Interviewer: The target is a helix-turn-helix protein from Nocardia: MLVRDYVAGATTSELGDRFGVDRRTVSAILHRHDVPMRRRGLSADQIDEAIRLYGLGWSLARVGRHLAVDSTTVLNRLRERGVRTRDTHGRTRS

The starting binder is a 124-residue nanobody: EVQLVESGGGLVQPGGSLRLSCAASGFRIRFTSMSWVRQAPGKGLEWIGRIETDGDTDYNPSLESLVTISRDNSKNTLYLQMNSLRAEDTATYYCARIGYFNDGGYGKERLDVWGQGTTVTVSS

Which part of the target concerns us?

Designer: A largely helical surface with acidic residues such as Glu14 and Asp45, basic ones such as Arg23 and the Arg38 to Arg40 loop, and a partly nonpolar stretch from His66 to Val69. Numbering is sequential along each chain, with no antibody scheme. Every structure and outcome here is computed rather than measured.

Interviewer: The starting design is our first reference, the best so far. Is K108P/L111F, in CDR3, a gain or a loss for binding?

Designer: The starting design can't be placed reliably on the target, so the old contacts are unknown. The prediction is a loss. The variant has no dependable pose either. Proline may restrict the loop unfavorably, but the two effects can't be separated.

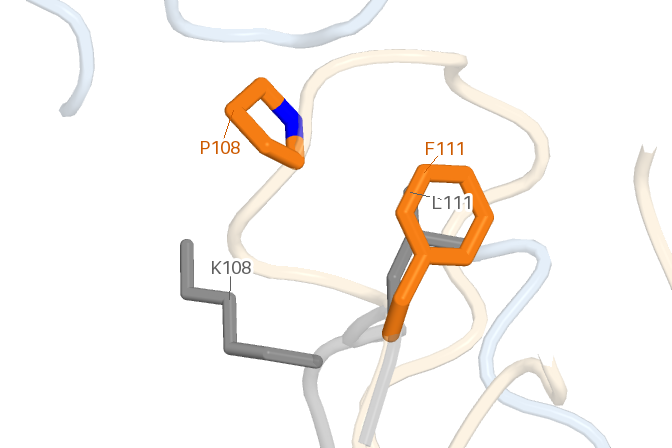
K108P/L111F, with the old binder laid onto the new pose and no target residue near enough to draw; close-ups show old side chains gray, new ones orange and target residues blue. Here and below, any dashes link polar atoms that lie close in one sampled model; the discussion ignores those that don't recur across predictions.

Interviewer: Any binding benefit from R97V/G99Y, also in CDR3?

Designer: Again the old contacts are unknown, and the pair is a predicted liability. It removes a charge and replaces a flexible glycine with a ring, but with the pose still unsettled, no contact explains the loss.

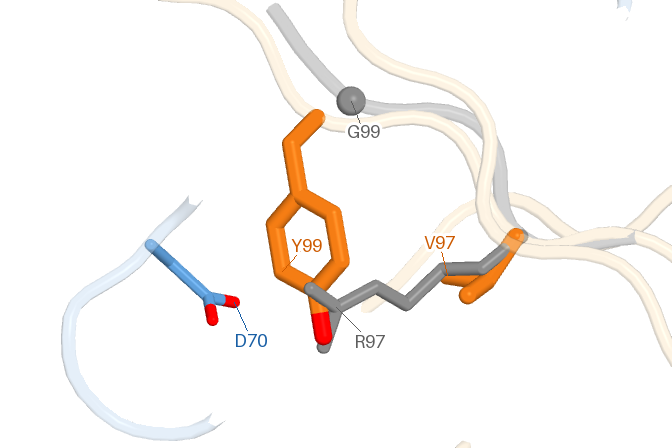
R97V/G99Y near target Asp70, with the old binder laid onto the new pose.

Interviewer: Does R28T, in CDR1, improve recognition of the target?

Designer: Arg28 has no assignable partner. Yes, predicted recognition improves, and this becomes the reference. A pose emerges in which Thr28 hydrogen-bonds to target His66. A short polar side chain probably fits there better than a long, charged one.

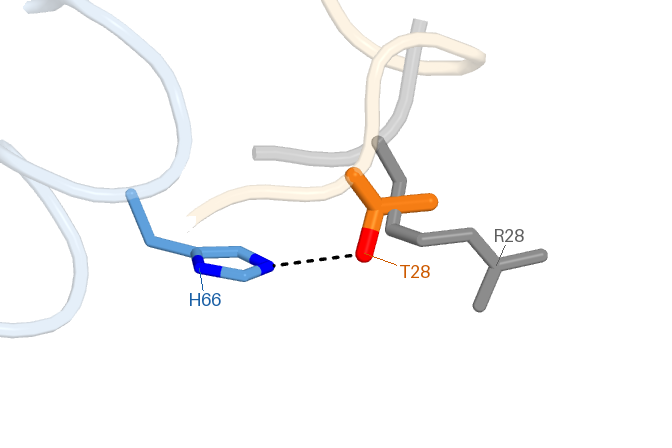
R28T beside target His66.

Interviewer: Does Y100A show enhanced affinity over that reference?

Designer: Tyr100, in CDR3, makes a backbone-to-backbone hydrogen bond with target Ala68. Predicted affinity is comparable, so tyrosine stays. The pose shifts, yet alanine keeps the bond, suggesting that the ring is dispensable at this stage.

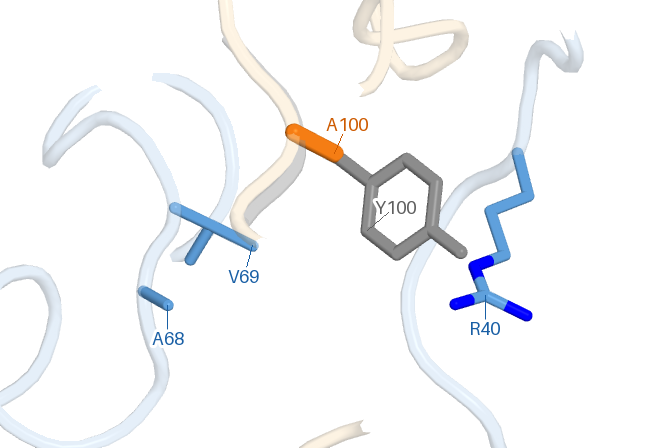
Y100A with target Arg40, Ala68 and Val69, the old binder laid onto the new pose.

Interviewer: What is the net effect of R97D?

Designer: Arg97, in CDR3, hydrogen-bonds to the backbone of target Arg65 and rests against Ala68. A net loss in binding is predicted, and the pose becomes uncertain. Aspartate probably lacks both the reach and the hydrogen-bond donors needed here.

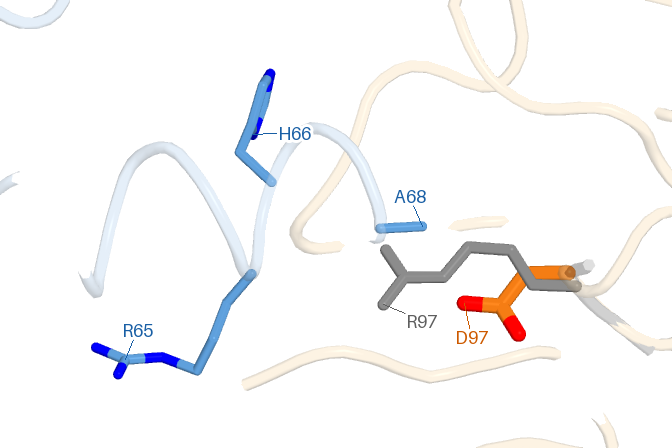
R97D laid onto the earlier pose, with target Arg65, His66 and Ala68.

Interviewer: How does G26T/R30S, in CDR1, compare with the reference?

Designer: Gly26 grazes target His66, and Arg30 forms a salt bridge with target Asp45. The variant is expected to underperform, and has no reliable placement. Losing the bridge is a plausible cause, though Thr26 may contribute.

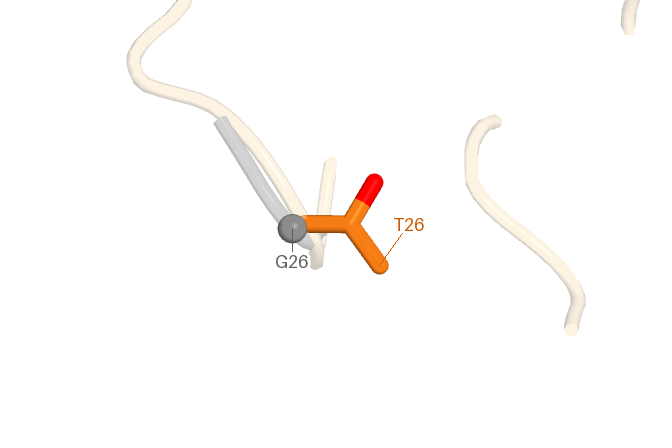
G26T laid onto the earlier pose, with no target residue near enough to draw.

Interviewer: Is R50T, in CDR2, a gain or a loss, in your view?

Designer: Arg50 has no consistent target partner in this pose. Seemingly a loss, by the prediction, and the binder no longer settles into a clear position. The reference's contacts don't explain why.

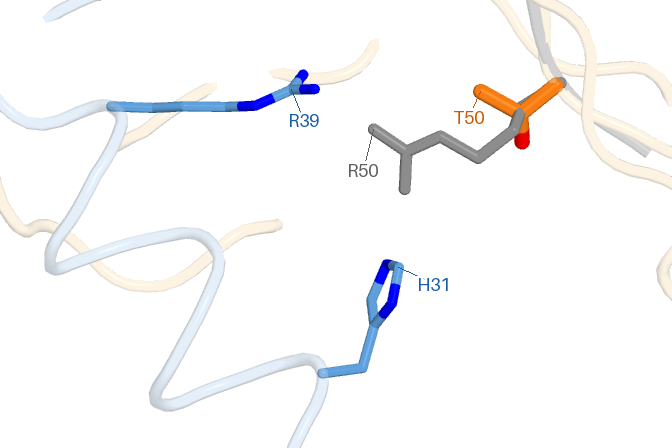
R50T laid onto the earlier pose, with target His31 and Arg39.

Interviewer: Any benefit from Y100I?

Designer: Tyr100 still has its backbone bond to target Ala68. No benefit; isoleucine is a predicted liability and leaves the pose unresolved. Since alanine is tolerated, the trouble may be isoleucine's branching so close to the bonded backbone.

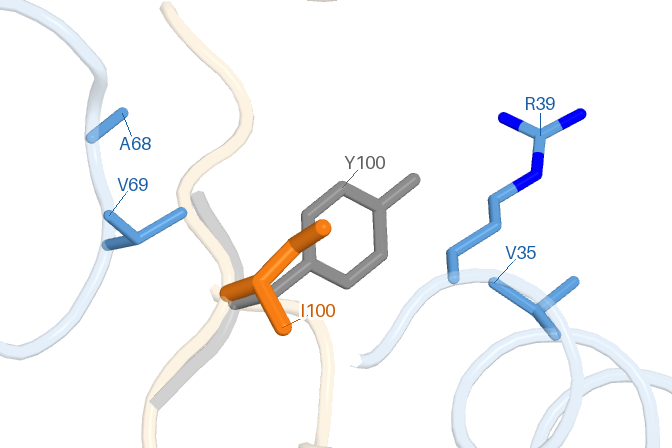
Y100I laid onto the earlier pose, with target Val35, Arg39, Ala68 and Val69.

Interviewer: Does D58Y, in CDR2, confer better recognition?

Designer: Asp58 makes no lasting contact with the target. Yes, predicted recognition improves greatly, and this is the new reference. Tyr58 only brushes target Ala8, but the pose shifts: binder Ser35 hydrogen-bonds to target Glu14, while framework Val37 and Leu45 lie against target Glu14 and Asp17, respectively. The gain probably comes from this broader seating more than from the ring's own contact.

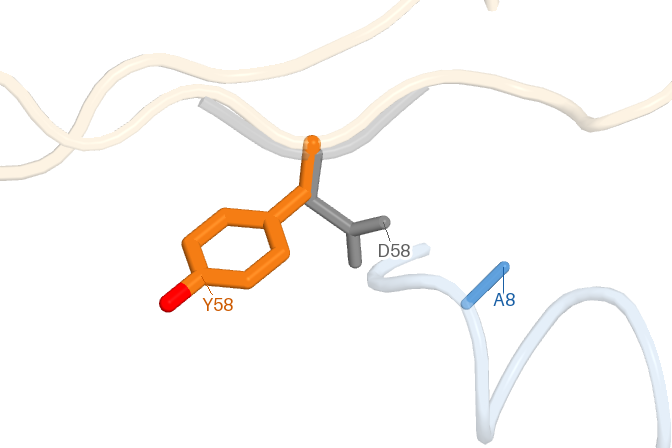
D58Y near target Ala8, with the old binder laid onto the new pose.

Interviewer: Does S35H/R50E enhance affinity?

Designer: Ser35, in CDR1, has that bond to Glu14. Arg50 now touches target Gly9 and hydrogen-bonds to its backbone, though close to the positive Arg38 and Arg40. No, predicted affinity is sharply diminished, with no trustworthy pose. Glutamate looks attractive by charge but cannot donate that bond, and histidine may crowd Glu14. Either could be responsible.

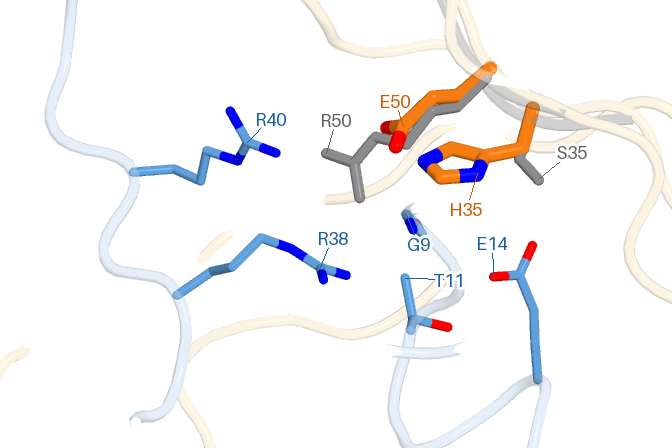
S35H/R50E laid onto the earlier pose, with target Gly9, Thr11, Glu14, Arg38 and Arg40.

Interviewer: What is the net effect of G99V, in CDR3?

Designer: Gly99 only skims target Ala68. The computed effect is a large net loss. Binder Val99 and Thr32 now press against Ala68, Glu46 pairs with target Arg18, and Trp47 bonds to target Glu14. However, binder Phe101 leaves target Ala68 and Val69, and Asp103 loses its bridge to target Arg23. The added bulk probably displaces more valuable parts of the loop.

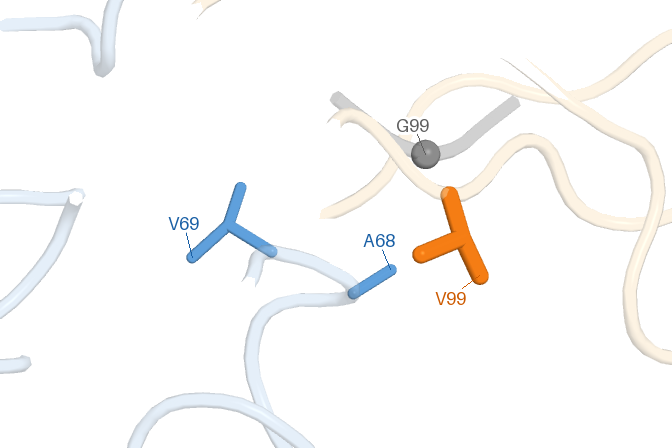
G99V with target Ala68 and Val69.

Interviewer: Evaluate R30L against the reference.

Designer: Arg30 carries the salt bridge to target Asp45. The variant is predicted to underperform by a wide margin. Leucine finds no stable partner, and since it is the only substitution, the charge pair probably matters.

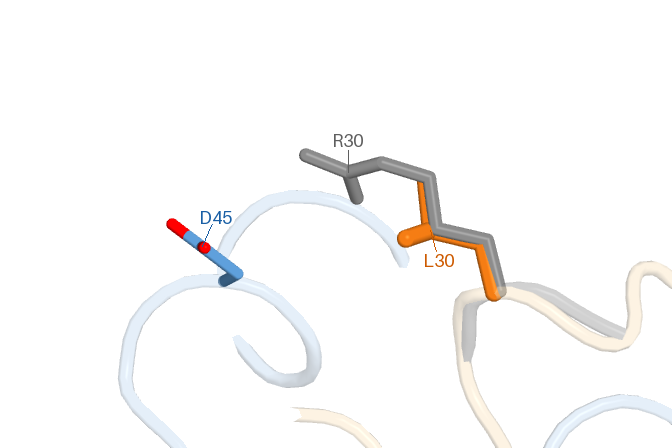
R30L beside target Asp45.

Interviewer: Is G107Y/K108E, in CDR3, a gain or a loss?

Designer: The Gly107 backbone hydrogen-bonds to target Ser27, while Lys108 sits near the like-charged target Arg39. Seemingly a gain in modelled binding, and both substitutions enter the reference. Tyr107 lightly touches target Asp70 and Thr73. Glu108 hydrogen-bonds to target Thr12 and lies against Arg23 in a salt bridge. Binder Asp103 gains a bridge to target Arg24, although Glu109 loses its packing against target Arg40. Turning repulsion into attraction is a likely reason, but neither substitution is tested alone.

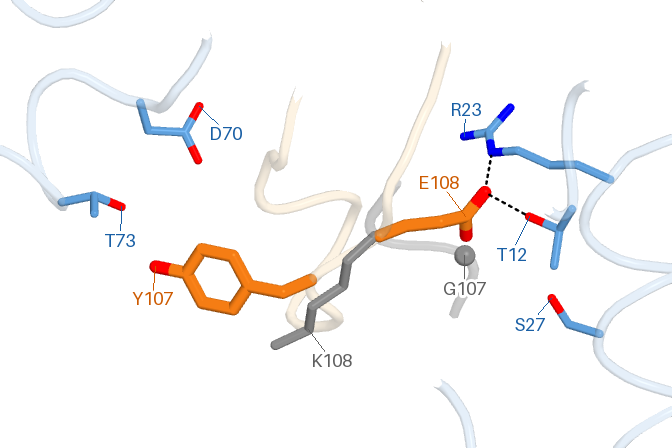
G107Y/K108E with target Thr12, Arg23, Ser27, Asp70 and Thr73, the old binder laid onto the new pose.

Interviewer: Any binding benefit from G26M/T32L, in CDR1?

Designer: Gly26 grazes target His66, and Thr32 rests on target Leu67. None; the pair is a serious predicted liability. Met26 still only grazes His66, and Leu32 reaches both Leu67 and Ala68, but binder Thr28 loses its bond to His66. Larger side chains may push the loop out of alignment.

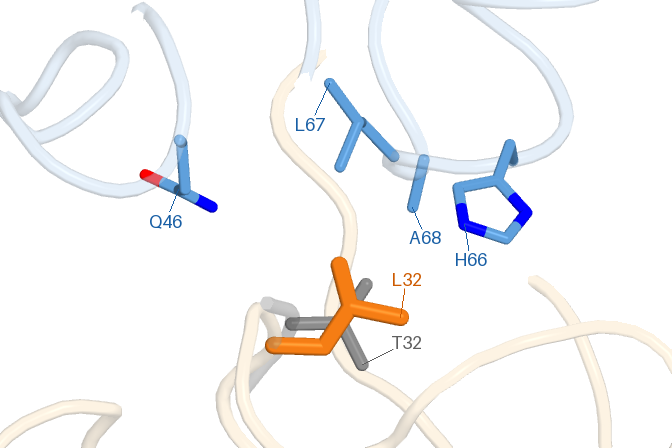
T32L with target Gln46, His66, Leu67 and Ala68.

Interviewer: Does R97E/Y107T improve recognition?

Designer: Arg97 contacts target Ala68 and the Arg65 backbone, while Tyr107 just reaches target Asp70 and Thr73. No, predicted recognition worsens greatly, and no clear pose remains. The result with R97D casts suspicion on losing arginine, though Thr107 may share the blame.

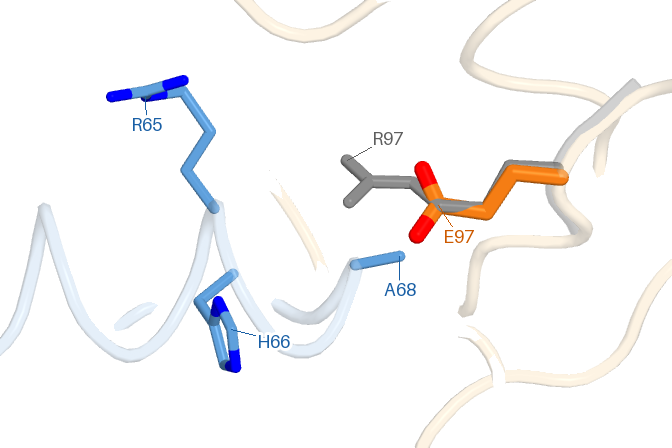
R97E with target Arg65, His66 and Ala68.

Interviewer: Does F31H show enhanced affinity?

Designer: Phe31, in CDR1, nestles among target Asp45, Gln46, Glu49 and Leu67, and its backbone bonds to Gln46. No, expected affinity is much diminished, and the placement becomes unreliable. Despite the nearby acids, this spot seems to prefer a larger, nonpolar ring.

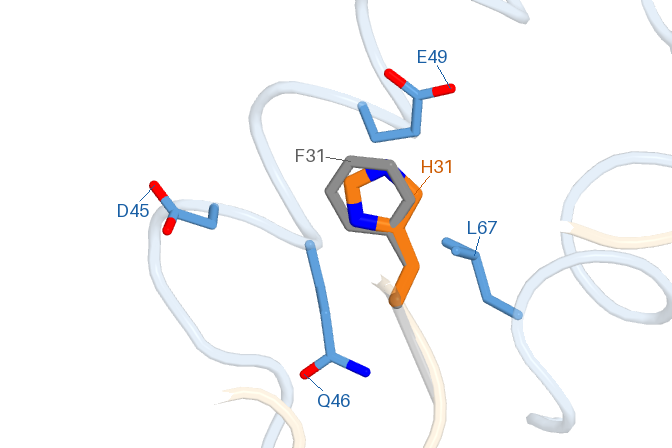
F31H laid onto the earlier pose, with target Asp45, Gln46, Glu49 and Leu67.

Interviewer: What does Y59L, in CDR2, do to binding overall?

Designer: Tyr59 has only a glancing contact with target Ala8. A large net loss is predicted. Leucine keeps that contact, and the binder's Glu109 backbone gains a bond to target Thr12. But framework Pro61 and Ser62 leave target Arg4, and Tyr100 loses a bond to the target's Arg40 backbone. Tyr59 may help position its neighbors.

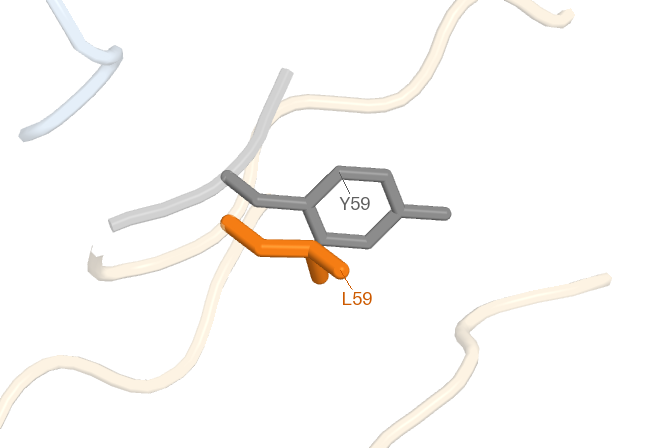
Y59L, with no target residue near enough to draw.

Interviewer: How does F27N/I98Q measure up?

Designer: Phe27, in CDR1, lies against target His66. Ile98, in CDR3, rests on target Thr11 and bonds through its backbone to target Arg40. The variant is expected to fall far below the reference. Asn27 has no regular partner, and Gln98 keeps only Thr11. The binder's Glu109 backbone gains a bond to target Ser13, but Thr28 loses target His66, and Ser35 and Val37 lose target Glu14. Either polar replacement could loosen the fit.

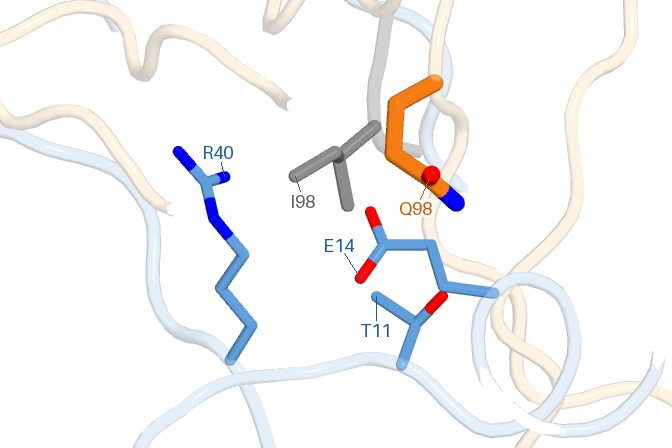
I98Q with target Thr11, Glu14 and Arg40.

Interviewer: Is I98T alone a gain or a loss?

Designer: Ile98 has those same contacts with Thr11 and Arg40. The prediction is a large loss. Thr98 scarcely reaches target Thr11 and Ala68, and the backbone bond is gone. Threonine keeps the branching, so isoleucine's nonpolar bulk is probably what counts.

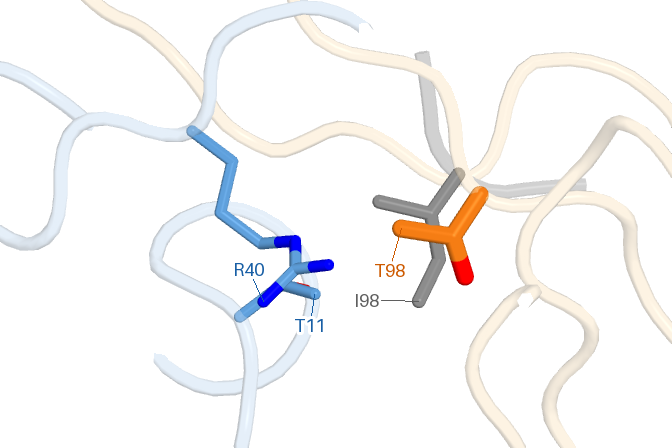
I98T with target Thr11 and Arg40.

Interviewer: Which design is best overall?

Designer: The one carrying R28T/D58Y/G107Y/K108E: EVQLVESGGGLVQPGGSLRLSCAASGFTIRFTSMSWVRQAPGKGLEWIGRIETDGDTYYNPSLESLVTISRDNSKNTLYLQMNSLRAEDTATYYCARIGYFNDGGYYEERLDVWGQGTTVTVSS

It is predicted to bind far better than the start, with moderate confidence in its interface.

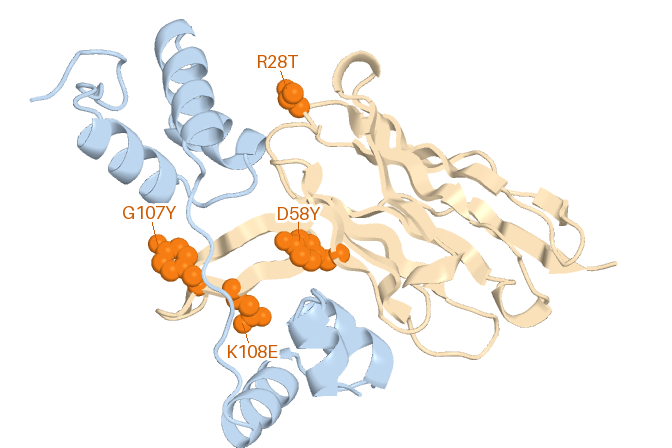
The final complex, with the target pale blue, the binder pale orange and side chains that differ from the start as orange spheres.

Interviewer: So what does this target want from a binder?

Designer: The predictions favor a broad interface spanning loops and framework. In CDR1, that means a short hydrogen-bonding residue at 28 for target His66, arginine at 30 for target Asp45, and a nonpolar ring at 31 beside target Leu67. Binder Ser35, Val37 and Trp47 gather around target Glu14. In CDR2, they favor Arg50 and tyrosines at 58 and 59, whose value seems largely indirect.

In CDR3, they favor Arg97 for the target's Arg65 backbone, nonpolar bulk at 98 for target Thr11, and glycine at 99, with Tyr100 and Phe101 meeting target Ala68. Acidic side chains face the target's arginines: Asp103 pairs with Arg23 and Arg24, Glu108 with Arg23, and Glu109 with Arg38 and Arg40.

They disfavor acids at 97, polar replacements at 31 or 98, bulk at 99, isoleucine at 100, and enlarging 26 and 32 together. Extra packing appears to be a poor trade when it dislodges contacts elsewhere.